Designing a small binder for a DUF6504 domain

How does a small helical protein grip a surface that mixes oily side chains with charged ones? The site on this DUF6504 domain-containing protein, from a Bacillota bacterium, combines hydrophobic, polar and charged groups across its strands and loops. A binder has to cover the greasy parts while finding partners for the polar groups it takes out of water.

Target: MTHRVNAPIRVICRGKQPVAFSWGGRLYTIVQVIDSWKEMGEWWEKAPEITVYQVMTDDQGLYELHYQAVGRWILYKIYD

Starting binder, a 70-residue minibinder: GPVSDAAADRVFDAYAADDFSKRMMRRELGIHSGADMARVFRELRRLDRAGRGARARFRRFVRRLLAEAQ

In silico complex, binder last:
Amino acid sequence: MTHRVNAPIRVICRGKQPVAFSWGGRLYTIVQVIDSWKEMGEWWEKAPEITVYQVMTDDQGLYELHYQAVGRWILYKIYD
Amino acid sequence: GPVSDAAADRVFDAYAADDFSKRMMRRELGIHSGADMARVFRELRRLDRAGRGARARFRRFVRRLLAEAQ
Repeated sequence: MTHRVNAPIRVICRGKQPVAFSWGGRLYTIVQVIDSWKEMGEWWEKAPEITVYQVMTDDQGLYELHYQAVGRWILYKIYD
Repeated sequence: GPVSDAAADRVFDAYAADDFSKRMMRRELGIHSGADMARVFRELRRLDRAGRGARARFRRFVRRLLAEAQ
């Protein structure tokens, strides 16, 4: 079942690629970025572009992470 | 038992309704490997924006994926 979390997280990157994130006191190691794309923010609000990452962790977890800018990351969805 | 088009449809519809999960892939499609889960997840994301015919394309994708696993 998909769970929307929409929570700020810390993400560890190698270059521009996320390789781990921490949430709920646990570290999740990303073993694969399944897909990534950019979404435009609302034009009338001048909302910033976000980069979406759909990732798999080493325990076969499936997550959607959003990079908003300036090092801000959101855990948006859990596909458990 | 063999995976049916109805099972593929249920997974496709769940993804479109934001109700998709890895548990559903295991239950409906019999998929357990991370590699196969990633392939299904990527295809669902691609087809979610495809419009007309996407459900039939997902059925064919599932049949092909499972045939490769034999």

The structures and binding effects here all come from computation, and none is an experimental finding. Each variant is built on and compared with the best design so far, called the reference. Mutations always belong to the binder.

Q: What does D18→Q + R23→K + H32→Y do?

A: Predicted binding is weaker, and the variant is dropped. Binder loop residue D18 forms salt bridges with target R4 and K77, while R23 in helix 2 and H32 in a loop only graze the target. The variant has no reliable bound position. Losing the negative charge is a plausible cause, though the mutations are not tested separately.

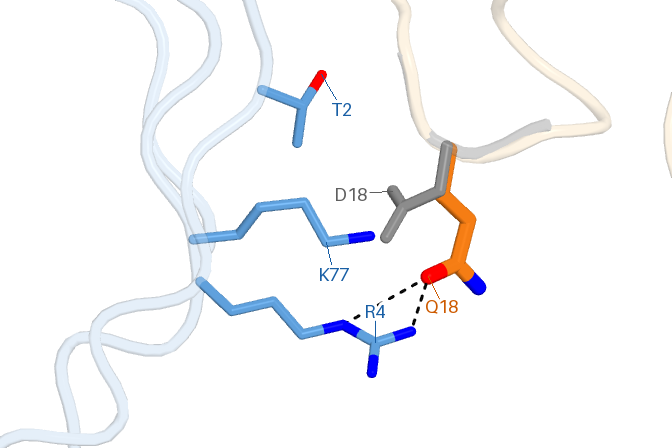
D18→Q beside target T2, R4 and K77, with the old side chain gray, the new one orange and target residues blue. These views use one predicted model apiece and draw its polar contacts as dashes; a bond that most other predictions lack is treated as absent in the text.

Q: How does F41→I + R45→K fare in helix 3?

A: It ranks lower. In the reference, F41 rests against target I34, Q54 and Y79, and R45 pairs with target D35 while lying against W37. The new binding arrangement is uncertain. Both mutations preserve the general chemistry, so shape may matter: isoleucine branches near the backbone, and lysine lacks arginine's flat tip.

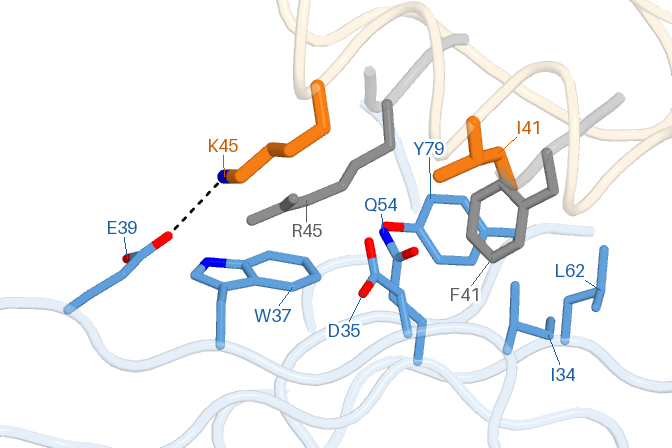
F41→I + R45→K near target I34, D35, W37, Q54 and Y79.

Q: What about K22→R in helix 2?

A: This is predicted to be beneficial and becomes the reference. K22 hydrogen-bonds to the backbone of target Q60 and touches D80. R22 keeps the D80 contact but trades the Q60 bond for a backbone-to-backbone bond with target Y79, and binder R23 gains a salt bridge with D80. Arginine may seat this stretch better against the target's C-terminus.

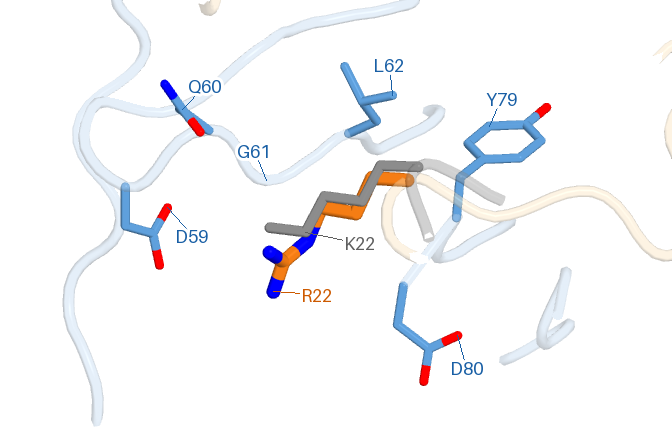
K22→R with target Q60, L62, Y79 and D80.

Q: What happens with F41→L?

A: Predicted binding is stronger, so leucine stays. In this reference the helix 3 phenylalanine touches target I34, Q54, L62 and Y79, whereas leucine reaches only Q54 and Y79. However, binder F20 now meets Y79, and R22 gains L62 and a bond to the Q60 backbone, even as binder R26 and H32 lose their Q60 bonds. A smaller hydrophobe may let its neighbors settle.

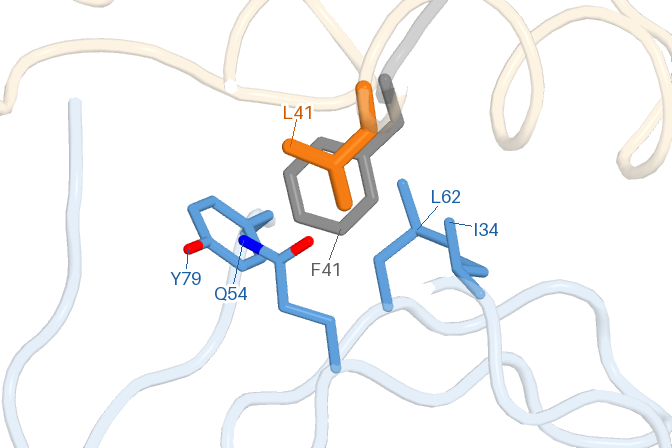
F41→L among target I34, Q54, L62 and Y79.

Q: Where does A38→K + R42→D lead?

A: It ranks much lower. Both helix 3 residues lie against target I34 in the reference, and the variant cannot be placed with confidence. Lysine may crowd the isoleucine, while aspartate may be repelled by nearby target D35.

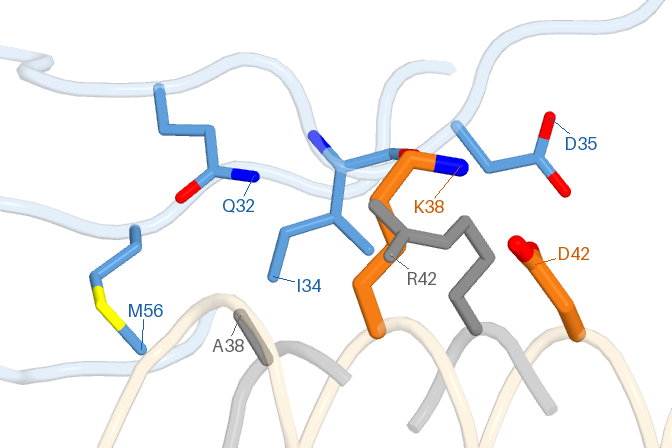
A38→K + R42→D near target Q32, I34, D35 and M56.

Q: What is the effect of R22→Y + R23→M + H32→S?

A: Predicted binding is far weaker. R22 runs along target Q60, G61 and L62 and bonds to the backbones of Q60 and Y79, while the other two make only glancing contact. No dependable complex emerges. Tyrosine probably cannot copy arginine's flexible reach, and helix 2 also loses two positive charges near target D80.

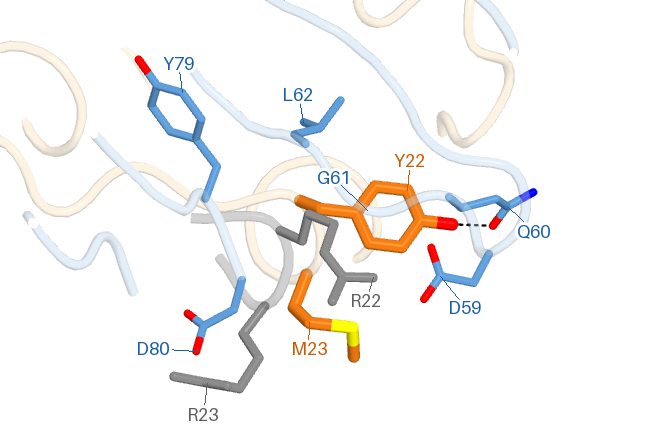
R22→Y + R23→M beside target Q60, G61, L62, Y79 and D80.

Q: And R23→E + G34→W?

A: The pair is predicted to be strongly deleterious. R23 skims target D80, and G34 in helix 3 comes close enough to bond through its backbone to target Q60. The variant's placement is unresolved. Glutamate could repel D80, and tryptophan could block that close approach.

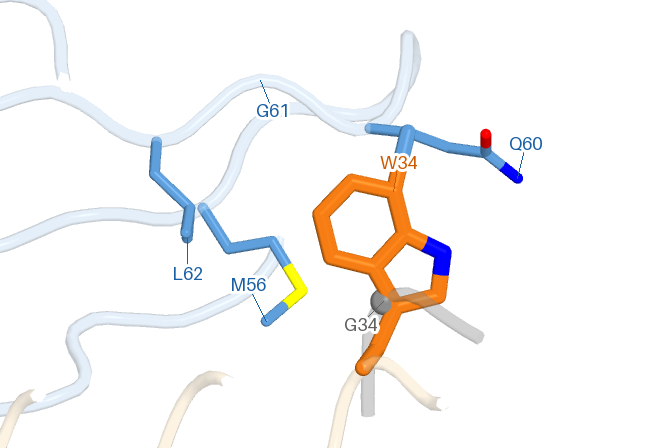
G34→W next to target M56, Q60, G61 and L62.

Q: What comes of I31→V + A56→P?

A: It ranks higher, and both mutations are kept. Neither loop position 31 nor helix 4 position 56 holds a lasting target contact, before or after. Elsewhere, R22 gains target D80 and binder M37 gains Q60, while the G34 bond and R42's contact with I34 disappear. These shifts offer no clear explanation.

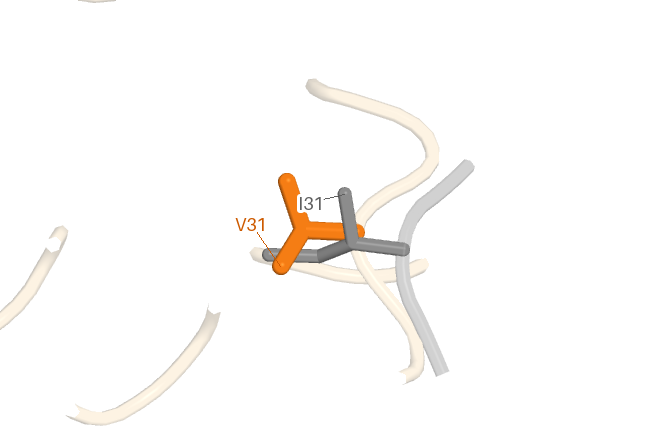
I31→V, with no target residue close enough to be drawn.

Q: How does D18→Y + F20→N + M37→Y compare?

A: It ranks far worse. Y18 touches target R4, E64, Y76 and K77 and forms new hydrogen bonds, but the aspartate's salt bridges are gone. N20 still meets target Y79 but loses the backbone bond to T2, and position 37 in helix 3 moves from target Q60 to L62. The added contacts may not make up for the loop's lost charge and lost phenylalanine ring.

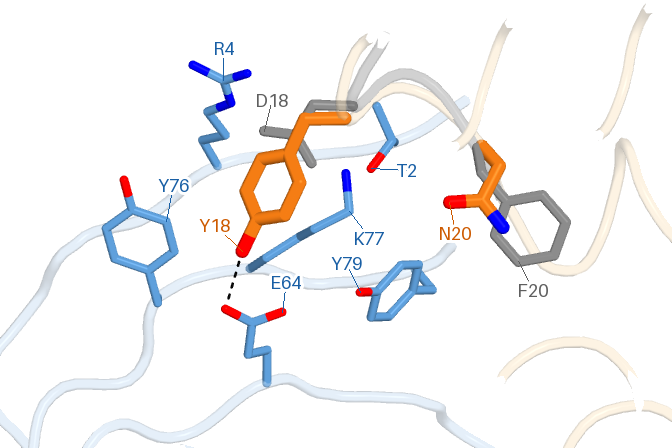
D18→Y + F20→N with target T2, R4, E64, Y76, K77 and Y79.

Q: What does M25→L do in helix 2?

A: It is predicted to be harmful here. Methionine brushes target L62, and leucine makes no persistent contact. The G34 bond returns, but R22 loses target D80 and M37 loses Q60. Since position 25 is so marginal to the interface, the effect may be indirect.

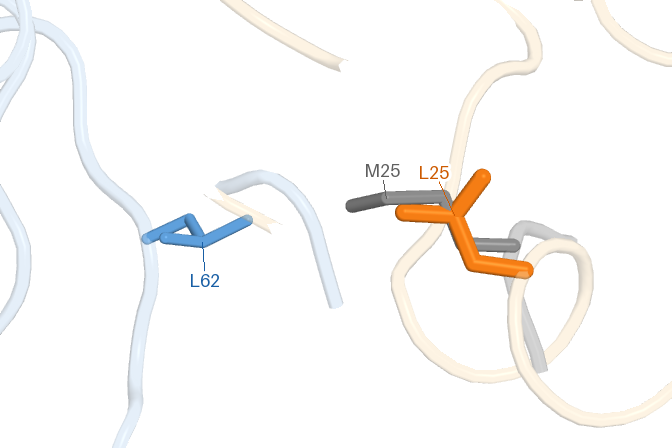
M25→L near target L62.

Q: What follows from A38→G?

A: Predicted binding is weaker. Alanine's methyl group sits against target I34, whereas glycine only skims I34 and M56, and M37 again loses Q60. Removing the methyl likely costs a snug hydrophobic contact and may loosen helix 3.

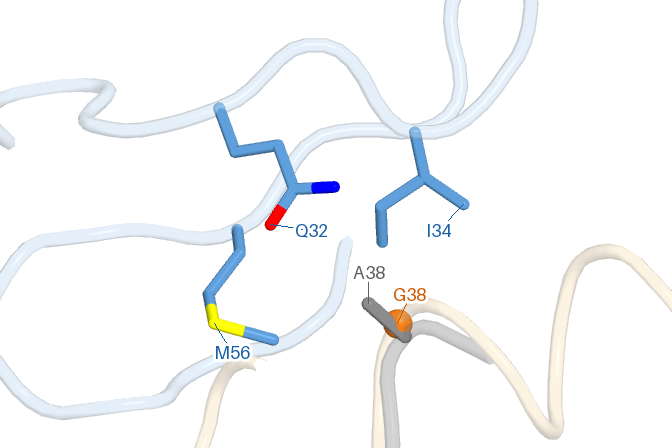
A38→G beside target Q32, I34 and M56.

Q: How about L41→Q?

A: This ranks much worse. Leucine nestles against target Q54 and Y79, but with glutamine the complex is no longer well defined. The two side chains are similar in size, which suggests that a polar amide is poorly suited to this largely hydrophobic spot.

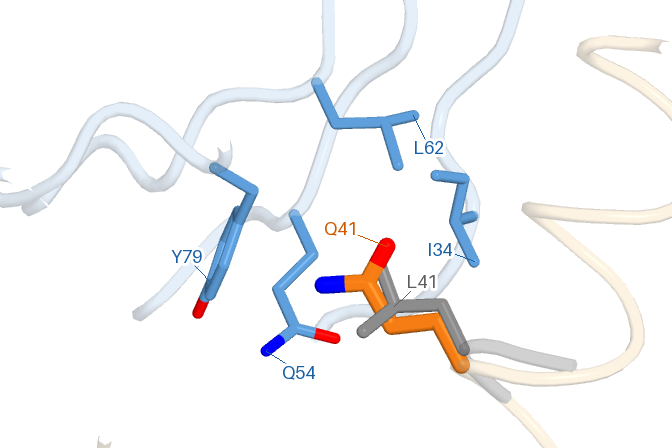
L41→Q among target I34, Q54, L62 and Y79.

Q: What does A17→L + S33→V + R42→Y bring?

A: Predicted binding is much weaker. A17 in helix 1 and S33 in a loop have little or no target contact, but R42 bonds to the backbone of target I34 and pairs with D35. The variant finds no trustworthy position. Tyrosine cannot form that salt bridge, making it the likeliest suspect of the three.

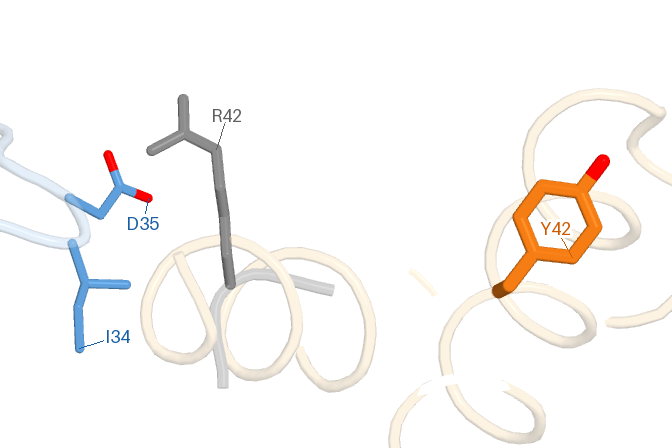
R42→Y near target I34 and D35, with the variant laid onto the earlier design's pose.

Q: How does M25→I turn out?

A: It is predicted to be very harmful. The light contact with target L62 vanishes. R22 gains target G61 and R42 gains I34, but M37 loses Q60 and R45 loses its salt bridge with D35. Isoleucine's branching near the backbone may disturb helix 2.

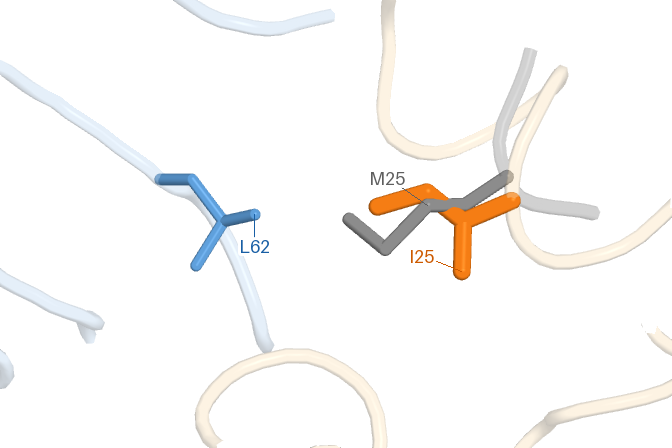
M25→I near target L62.

Q: What happens with A16→V + D19→N + L44→S?

A: The variant ranks better and becomes the reference. Positions 16 in helix 1 and 44 in helix 3 stay clear of the target, and loop position 19 grazes target M1 and T2 as before. R22 gains a bond to the Y79 backbone and G34 regains its Q60 bond, though other contacts with Q60 and D80 fade. No single mutation can take the credit.

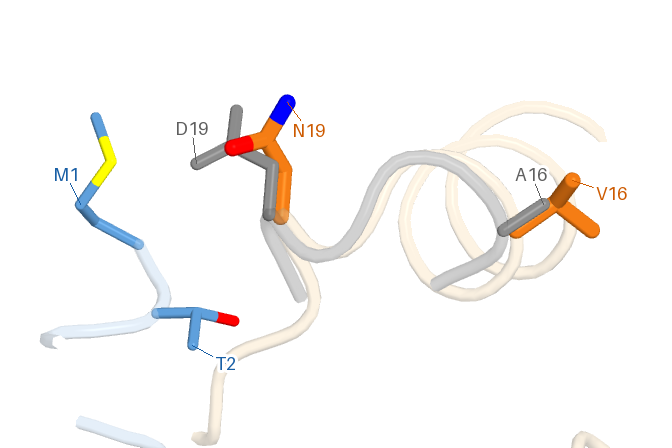
D19→N and A16→V with target M1 and T2.

Q: What is the result of F20→H + R23→W?

A: It ranks far lower. F20 leans on target Y79 and bonds through its backbone to T2, while histidine hardly reaches either. W23 retains the backbone bond to target D80 but loses arginine's packing there. Despite new bonds from D18, its T2 bond is lost, as is L41's contact with Q54. The smaller, more polar ring may anchor the loop poorly.

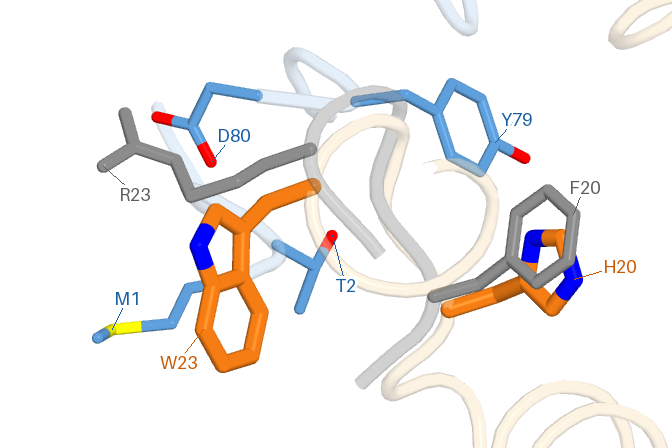
F20→H + R23→W with target M1, T2, Y79 and D80.

Q: And F20→L + R22→M + M37→I?

A: These are predicted to be highly deleterious together. L20 scarcely meets target T2 and Y79, and I37, like the methionine before it, only brushes the target. M22 touches target L62 and D80 but lacks arginine's bonds to the Q60 and Y79 backbones. Binder R49 gains a salt bridge with target E39, yet D18, R23 and G34 lose backbone bonds. Hydrophobic bulk alone seems unable to replace the ring and the hydrogen-bonding tip.

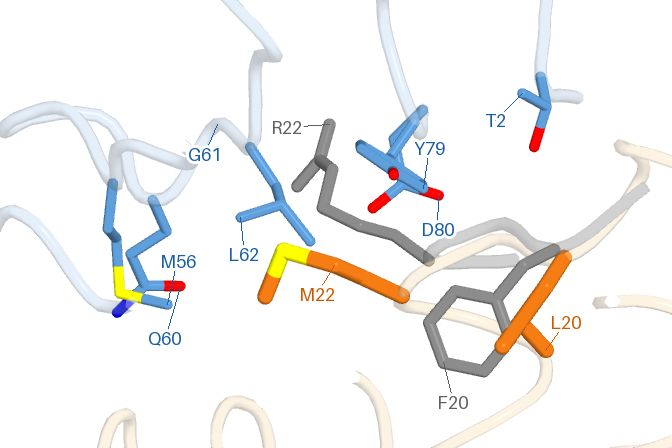
R22→M + F20→L with target T2, Q60, L62, Y79 and D80.

Q: What does A8→I + M25→L do?

A: Predicted binding is stronger, and both are kept. Position 8 in helix 1 stays away from the target, and L25 again gives up the faint L62 contact. R22 adds a backbone-to-backbone bond with target Y79, and R42 regains contact with I34. M25→L alone ranked lower on an earlier reference, so the difference could come from I8, the intervening mutations or their combination.

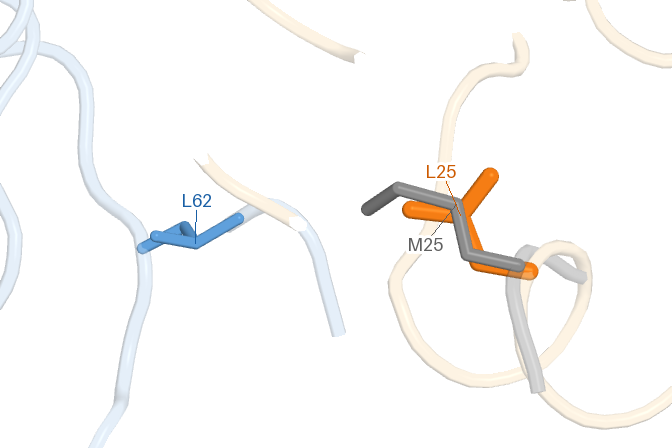
M25→L beside target L62.

This last variant is the best overall and ranks far higher than the start, with a confidently predicted interface. It carries A8→I + A16→V + D19→N + K22→R + M25→L + I31→V + F41→L + L44→S + A56→P.

Final binder: GPVSDAAIDRVFDAYVADNFSRRMLRRELGVHSGADMARVLRESRRLDRAGRGARPRFRRFVRRLLAEAQ

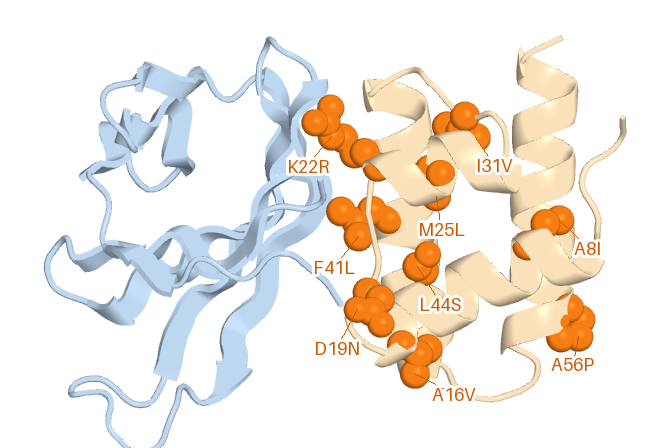
The final complex, with the target pale blue, the binder pale orange and side chains that differ from the start as orange spheres.

The predictions favor a compact hydrophobic center flanked by matched charges. In the center, they favor leucine at binder position 41 against target Q54 and Y79, alanine at 38 against I34, and phenylalanine at 20 against Y79. Around it, the favored design has aspartate at 18 for target R4 and K77, and arginines at 42 and 45 for D35. Arginine at 22 links the backbones of target Q60 and Y79, while binder R23 and G34 make backbone bonds to D80 and Q60.

The predictions argue against glutamine at 41, glycine at 38 and isoleucine at 25. They also discourage removing the paired charges, replacing F20 or R22, adding bulk at 34 or 38, and placing acids near target D35 or D80, though that evidence comes from combined mutations. Positions away from the interface can matter too, and are best judged in the context of the whole binder.